Designing a minibinder against a DUF1934 protein

A tyrosine stands out among the greasy side chains of this site, offering both a ring to lean on and a hydroxyl for hydrogen bonding. It lies on a strand of the target, a DUF1934 domain-containing protein from Clostridia.

Target sequence: MSNKIIIKTKQYDADGNMDTIELKAYGQVIEKNGSIYIKYNQKEEDMEVKNTIKISEDCIKVIKTGSVNSTMTFTKGNKHTNKYATPQGIFLIDTKVNDFKISNGEKKLEVHLDYMIEIQNMFAGRNKMIIKVEK

Starting minibinder, 73 residues: MKKVKLFLIFARYFPKEFRGLMKSFIRKLLEEAEKNKEEYSKEIEELKGKGVSNVPKDVDDLIKELKEALEKR

Structure prediction before any mutation:
Amino acid sequence: MSNKIIIKTKQYDADGNMDTIELKAYGQVIEKNGSIYIKYNQKEEDMEVKNTIKISEDCIKVIKTGSVNSTMTFTKGNKHTNKYATPQGIFLIDTKVNDFKISNGEKKLEVHLDYMIEIQNMFAGRNKMIIKVEK
Amino acid sequence: MKKVKLFLIFARYFPKEFRGLMKSFIRKLLEEAEKNKEEYSKEIEELKGKGVSNVPKDVDDLIKELKEALEKR
């Protein structure tokens, strides 16, 4: 059985310009030991990435393996520095959460994640991400 | 840091999921390159002399690539 997953991210660059990225996927939602795992795969022409989003009360981890290898950790109050490895190179990405909220119901899961992001200590912005899963 | 080199190393290959964060940098580089072609031509020739890969042929090709990068989604 597969779950419908919609991830919409509003990206704000240093000048305040906004771009939106939307992803629709089918995958699995697994609830185990107080954590929620959202698993889905992305396949584009020459890139294949397996994704796991682990959601705990105080922590969200976005784990990518395959053509991209990365673990991005989101906790309230802490800045995280992560390696984001691609075929073209490794990017150092700093994130700091402004807020996140988790609404886990019987029929749907909704996660809001608002964070500051800085790549290579030079390119700064803000991402407002909404993850919706139909159970 | 030299802006053309930064574009060639990072902005050109930025992951799709973060590409929106690069547009401000690309936009500013384009404006500066159009206004200061001689300065940016010197940077391009310096990078070629250092053996940097995939350096634009000249400043006009750099400007063309920057305009294309801003048009992509």

That tyrosine is target Y84. The binder approaches it and the surrounding strands with helix 1, helix 2 and the loop between them. Each mutant is compared with the parent sequence, meaning the best design so far, and its edits are kept only if it improves on that design. All structures and binding effects here are inferred by computation rather than observed.

Mutant 1. Problem: Should F10W+K28A be avoided? Solution: Not necessarily; it is predicted to be neutral. In binder helix 1, the larger W10 ring still rests on target F91, Q120 and M122, but leaves F123. In helix 2, A28 gives up only a glancing touch with target D15. The parent sequence stands.

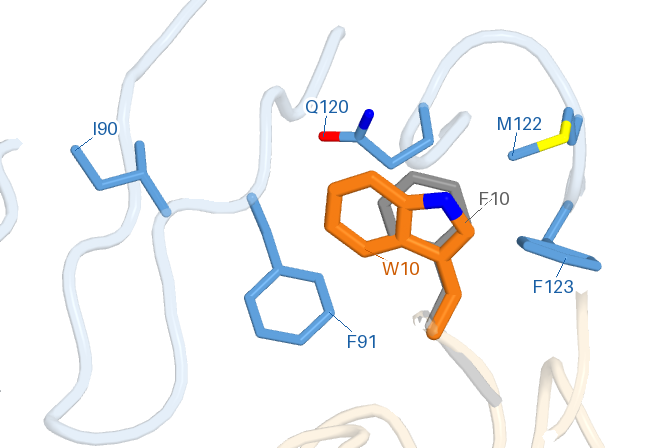
F10W near target F91, Q120, M122 and F123, with the old side chain gray, the new one orange and target residues blue. Throughout, dashed lines are the polar contacts of just the one model drawn; only those that persist from model to model count as bonds in the text.

Mutant 2. Problem: Does R27E+K28R weaken or strengthen the binder's grip? Solution: Neither; the modelled grip is essentially unchanged. Reversing the charge at binder position 27 removes a salt bridge to target D13, while R28 forms one with target D15. Helix 2 still offers an arginine to this acidic patch, so the edits may offset each other.

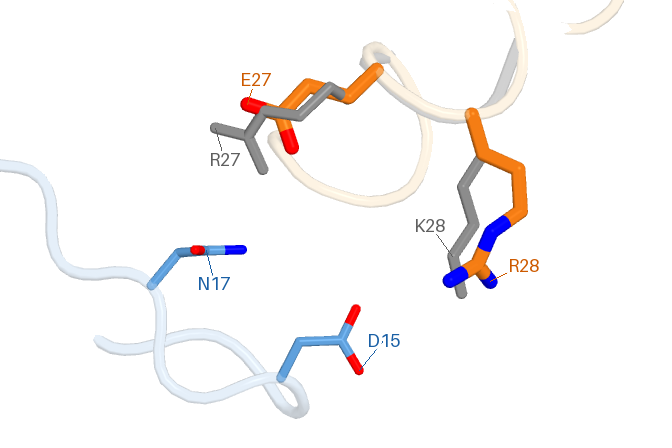
R27E+K28R near target D15 and N17, with the old binder laid onto the new pose.

Mutant 3. Problem: Does E17M+K23R hurt or help binding? Solution: Neither, by prediction. In binder helix 2, M17 keeps a backbone hydrogen bond to target Q11 but loses the glutamate's salt bridge to K64 and its hydrogen bond and packing with Y84. Binder R23 only grazes target D19, the lysine's former salt-bridge partner. Gains elsewhere may compensate: binder I9 meets target Q88 and F91, and binder R12 pairs with target D46.

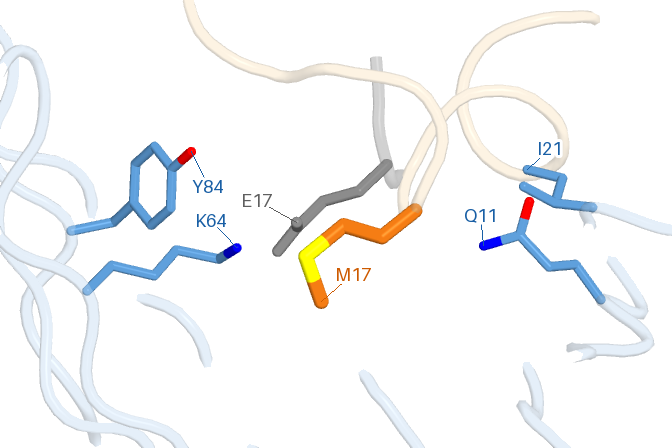
E17M near target Q11, I21, K64 and Y84.

Mutant 4. Problem: Is K16A an improvement or a regression over the parent sequence? Solution: A predicted improvement, and it is carried forward. At the start of binder helix 2, the lysine's salt bridge to target E44 gives way to an alanine that brushes target Q11 and I21. Binder I9 and R12 gain the same contacts as in the neutral mutant 3, so these hardly explain the benefit. Alanine may simply fit this end of the helix better.

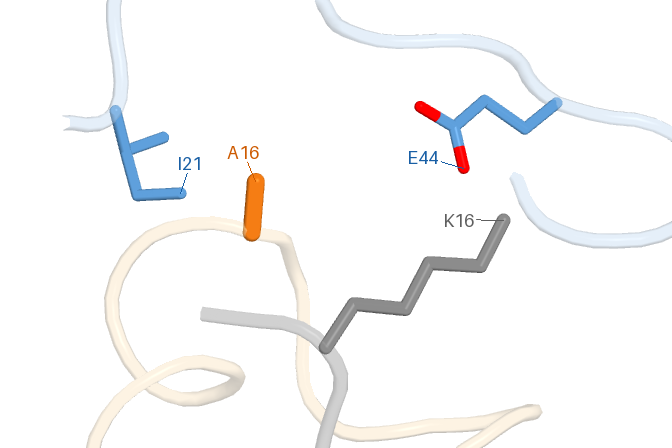
K16A near target I21 and E44.

Mutant 5. Problem: If R12K+L21I were the only difference from the parent sequence, would binding remain the same? Solution: No, it is expected to increase, and both edits are kept. Binder K12 preserves helix 1's salt bridge to target D46. In helix 2, binder I21 stays on target I117 and trades G125 for I119, perhaps a better match for its branched shape. Binder Y13 also reaches target M47, and backbone hydrogen bonds form to target Q11 and N127. Neither edit can be credited alone.

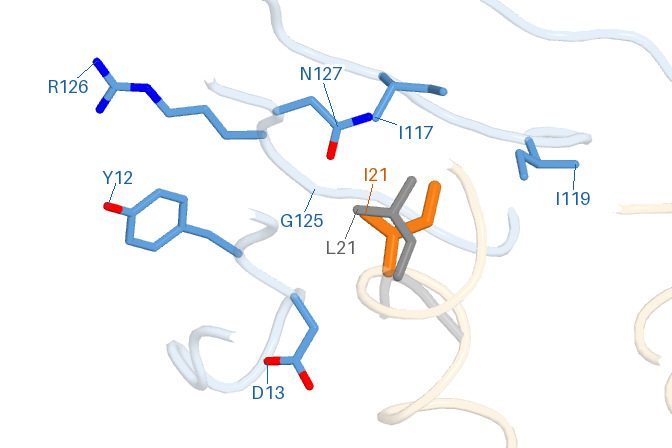
L21I near target I117, I119, G125 and N127.

Mutant 6. Problem: Is binding increased, decreased or unchanged by S24L? Solution: Decreased, as computed. Binder S24, in helix 2, hydrogen bonds to target D15. Leucine keeps contact with target D13 and reaches F123, but has no hydroxyl to offer. The salt bridge from binder R27 to target D15 also disappears, suggesting that a bulky, greasy group disturbs this polar edge. Serine stays.

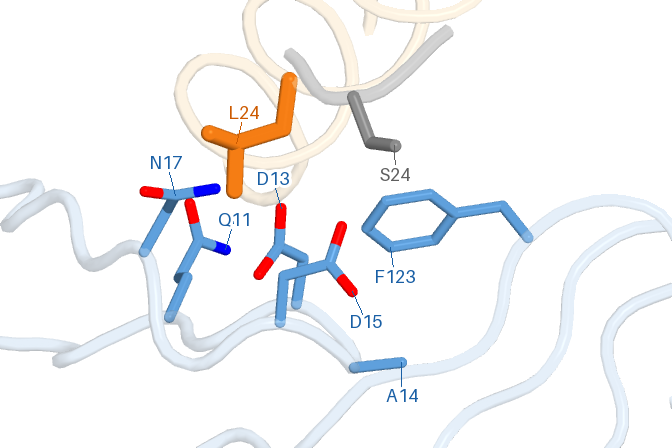
S24L near target D13, A14, D15 and F123.

Mutant 7. Problem: Should L6H be avoided? Solution: No, it boosts predicted binding and joins the parent sequence. In binder helix 1, leucine touches target F91, M122 and F123, whereas the more polar histidine touches only M122. Meanwhile binder F10, F14 and I21 gain contacts with target M122, I119 and F123, respectively. The benefit may come from those residues settling in, since position 6 itself loses contact.

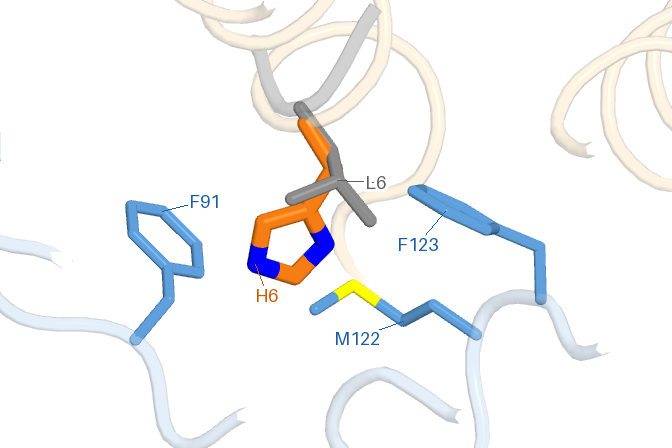
L6H near target F91, M122 and F123.

Mutant 8. Problem: Does P15Y+A16L weaken or strengthen the grip? Solution: Neither; the predicted grip is much the same. In the binder's loop, proline lightly touches target K64 and Y84, while tyrosine finds no lasting partner. Binder L16 leans on target E44, replacing alanine's contact with target I21 and backbone hydrogen bond to Q11. Binder R19 newly engages target T20 and I21, possibly balancing the losses.

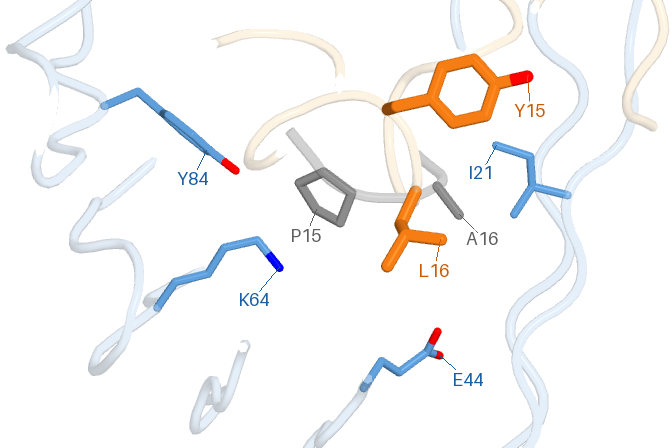
P15Y+A16L near target I21, E44, K64 and Y84.

Mutant 9. Problem: With H6 now in the binder, does S24L hurt or help? Solution: It hurts predicted binding badly. Here serine nestles against target D13 and A14 and makes a backbone hydrogen bond to D13. Leucine replaces all this with packing on target D15, and binder R27 again loses its salt bridge to that aspartate. A small side chain seems to permit a closer approach.

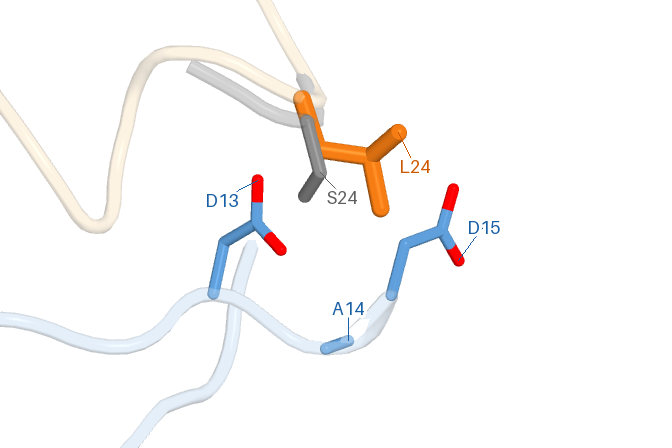
S24L near target D13, A14 and D15.

Mutant 10. Problem: Is F10M+F18M an improvement or a regression? Solution: An improvement in modelled binding, and both edits are carried forward. Binder M10, in helix 1, retains target F91, M122 and F123. Binder M18, in helix 2, retains target Y84, I93 and I117 but leaves F123. Flexible methionines may mould to this hydrophobic surface better than rigid rings, letting binder P15 settle onto target K64 and Y84. Their separate contributions are unknown.

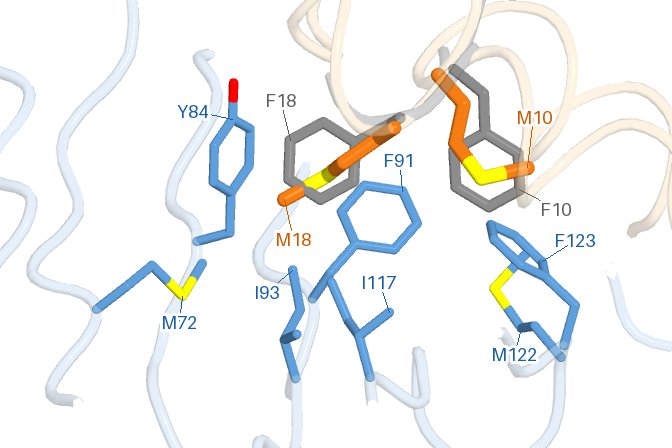
F10M+F18M near target Y84, F91, I93, I117, M122 and F123.

Mutant 11. Problem: If only H6L+S24L set a mutant apart from the parent sequence, would binding stay the same? Solution: No, it is predicted to decrease. Binder L6 adds target F91 and I119, but binder M10 loses its hold on F91, M122 and F123. Binder L24 spreads over target Y12, D13, N17 and F123 without serine's backbone hydrogen bond. The result fits the earlier single edits at both positions, though the blame cannot be divided.

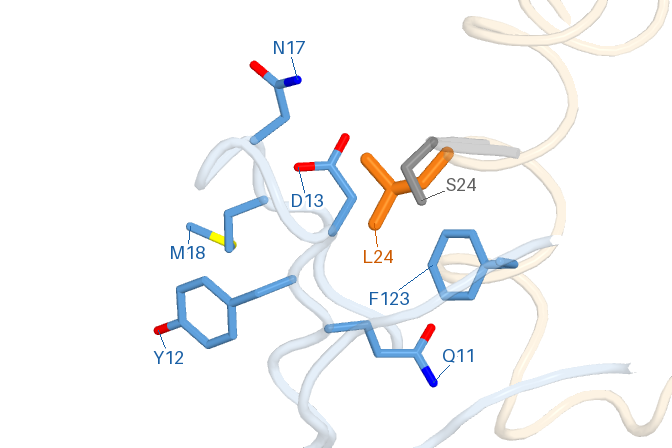
S24L near target Y12, D13, N17 and F123, with the old binder laid onto the new pose.

Mutant 12. Problem: Does Y13W leave binding increased, decreased or unchanged? Solution: Decreased, by prediction. Binder Y13, at the end of helix 1, lies against target M47, V68, T86, P87 and Q88. Tryptophan keeps most of these and the backbone hydrogen bond to target Y84, but swaps packing on Q88 for a hydrogen bond. Binder M18 also leaves target I117. These modest shifts explain little; the double ring may simply fit less comfortably.

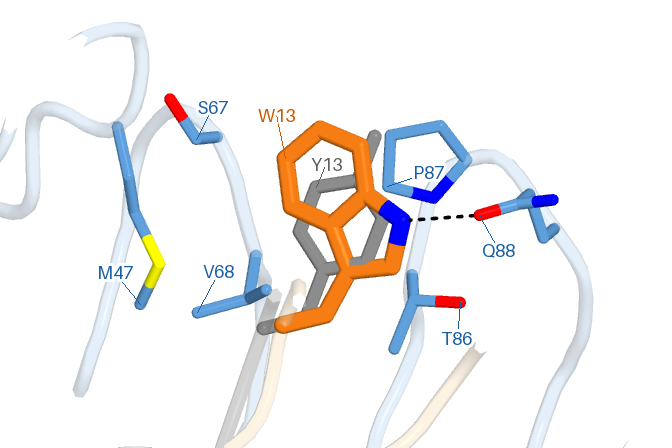
Y13W near target M47, V68, T86, P87 and Q88.

Mutant 13. Problem: Should H6L+I21N be avoided? Solution: Not necessarily; the computed effect is neutral, although the binder shifts on the target. Binder N21 gives up packing on target I117 and G125 for hydrogen bonds to Q11 and N127, the first involving backbone. Binder L6 adds target F91 and Q120, while binder K12 loses its salt bridge to target D46. New polar contacts may repay the losses, but the shift makes either edit hard to judge.

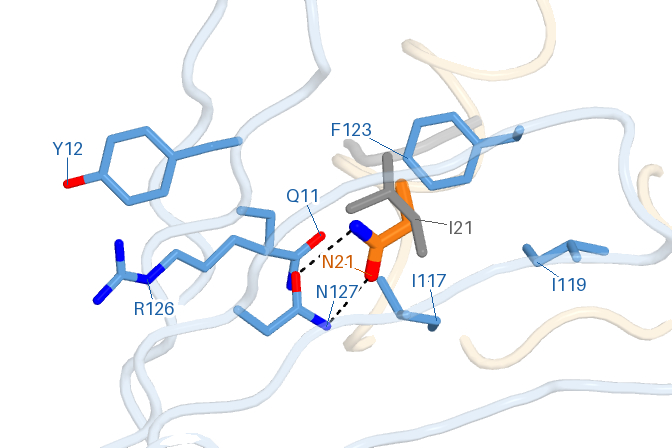
I21N near target Q11, I117, F123 and N127.

Mutant 14. Problem: Does K2N+K35E loosen or tighten the grip? Solution: Neither; the expected grip is essentially unchanged. Binder position 2 lies in the opening loop and position 35 farther along helix 2. Neither holds the target before or after, which probably explains why the more negative charge matters little.

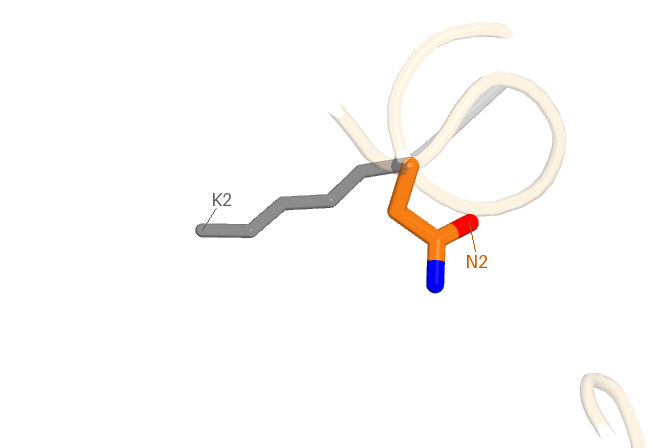
K2N, with no target residue close enough to draw.

Mutant 15. Problem: Does D58N hurt or help binding? Solution: Neither, as modelled. The edit turns an acid into an amide in a binder loop that has no stable contact with the target. Binder M18 slips off target I117 without evident cost, so that same loss is unlikely to explain mutant 12 by itself.

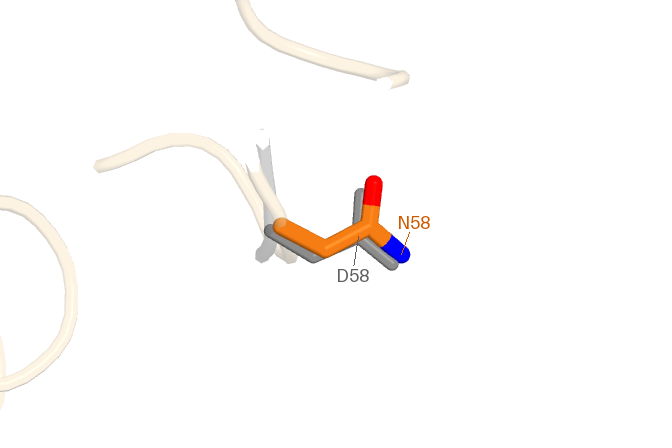
D58N, with no target residue near enough to show.

Mutant 16. Problem: Is K2N+S24L an improvement or a regression over the parent sequence? Solution: A large predicted regression. Binder position 2 remains out of contact. Binder L24 only skims target D13, D15 and F123, losing serine's close packing and backbone hydrogen bond, and binder R27 parts from target D15. S24L is the likely cause, since it does harm alone and K2N appears in a neutral mutant.

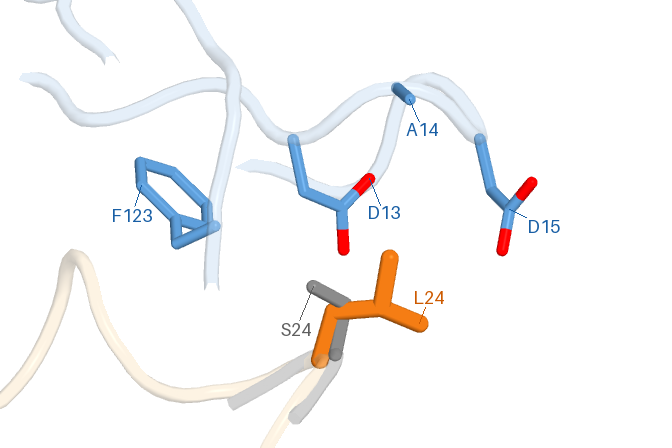
S24L near target D13, A14, D15 and F123.

Mutant 17. Problem: If E43Q+D58N were the only change, would binding remain the same? Solution: Yes, it is predicted to stay about level. Both edits replace acids with amides, in binder helix 3 and a loop, and neither position engages the target. A salt bridge appears between binder R19 and target E44 with no clear benefit.

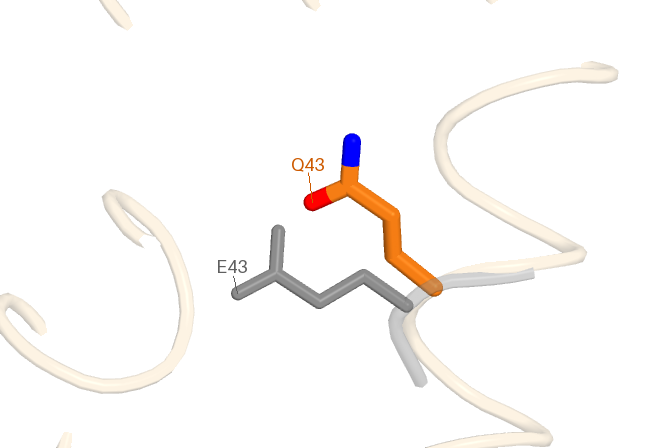
E43Q, with no target residue close enough to draw.

The best design is mutant 10, which carries L6H+F10M+R12K+K16A+F18M+L21I. It is predicted to bind far better than the starting design, and its interface is modelled with confidence.

Final sequence: MKKVKHFLIMAKYFPAEMRGIMKSFIRKLLEEAEKNKEEYSKEIEELKGKGVSNVPKDVDDLIKELKEALEKR

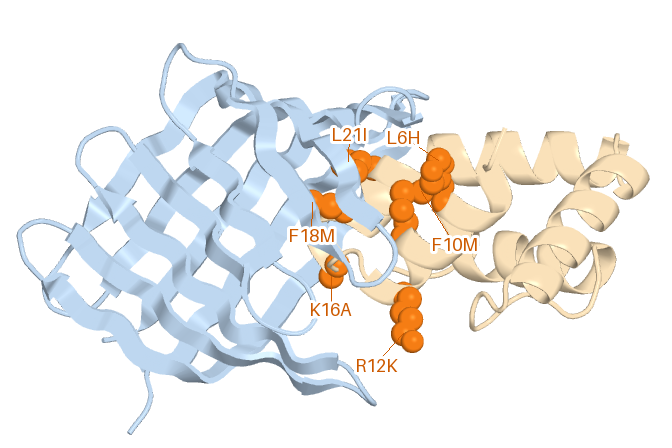
The final complex, with the target pale blue, the binder pale orange and side chains that differ from the start as orange spheres.

The predictions favor a binder that covers the target's hydrophobic strands with well-fitting nonpolar side chains. Binder I9, M10, F14, M18, I21, M22 and F25 together cover target Y84, F91, I93, I117, I119, M122 and F123. Methionines at binder positions 10 and 18 do better as a pair than phenylalanines. Histidine is preferred to leucine at 6, alanine to lysine at 16, and tyrosine to tryptophan at 13, where the ring meets the target's loops.

Around that core, binder K12, E17, K23 and R27 pair with the opposite charges of target D46, K64, D19 and D15, although several salt bridges can be traded without predicted cost. Changing charges away from the interface offers no apparent gain. The clearest preference is at binder position 24, where the predictions favor a small, polar serine against target D13 and A14. Leucine there is the edit to avoid, since every mutant carrying it has weaker predicted binding.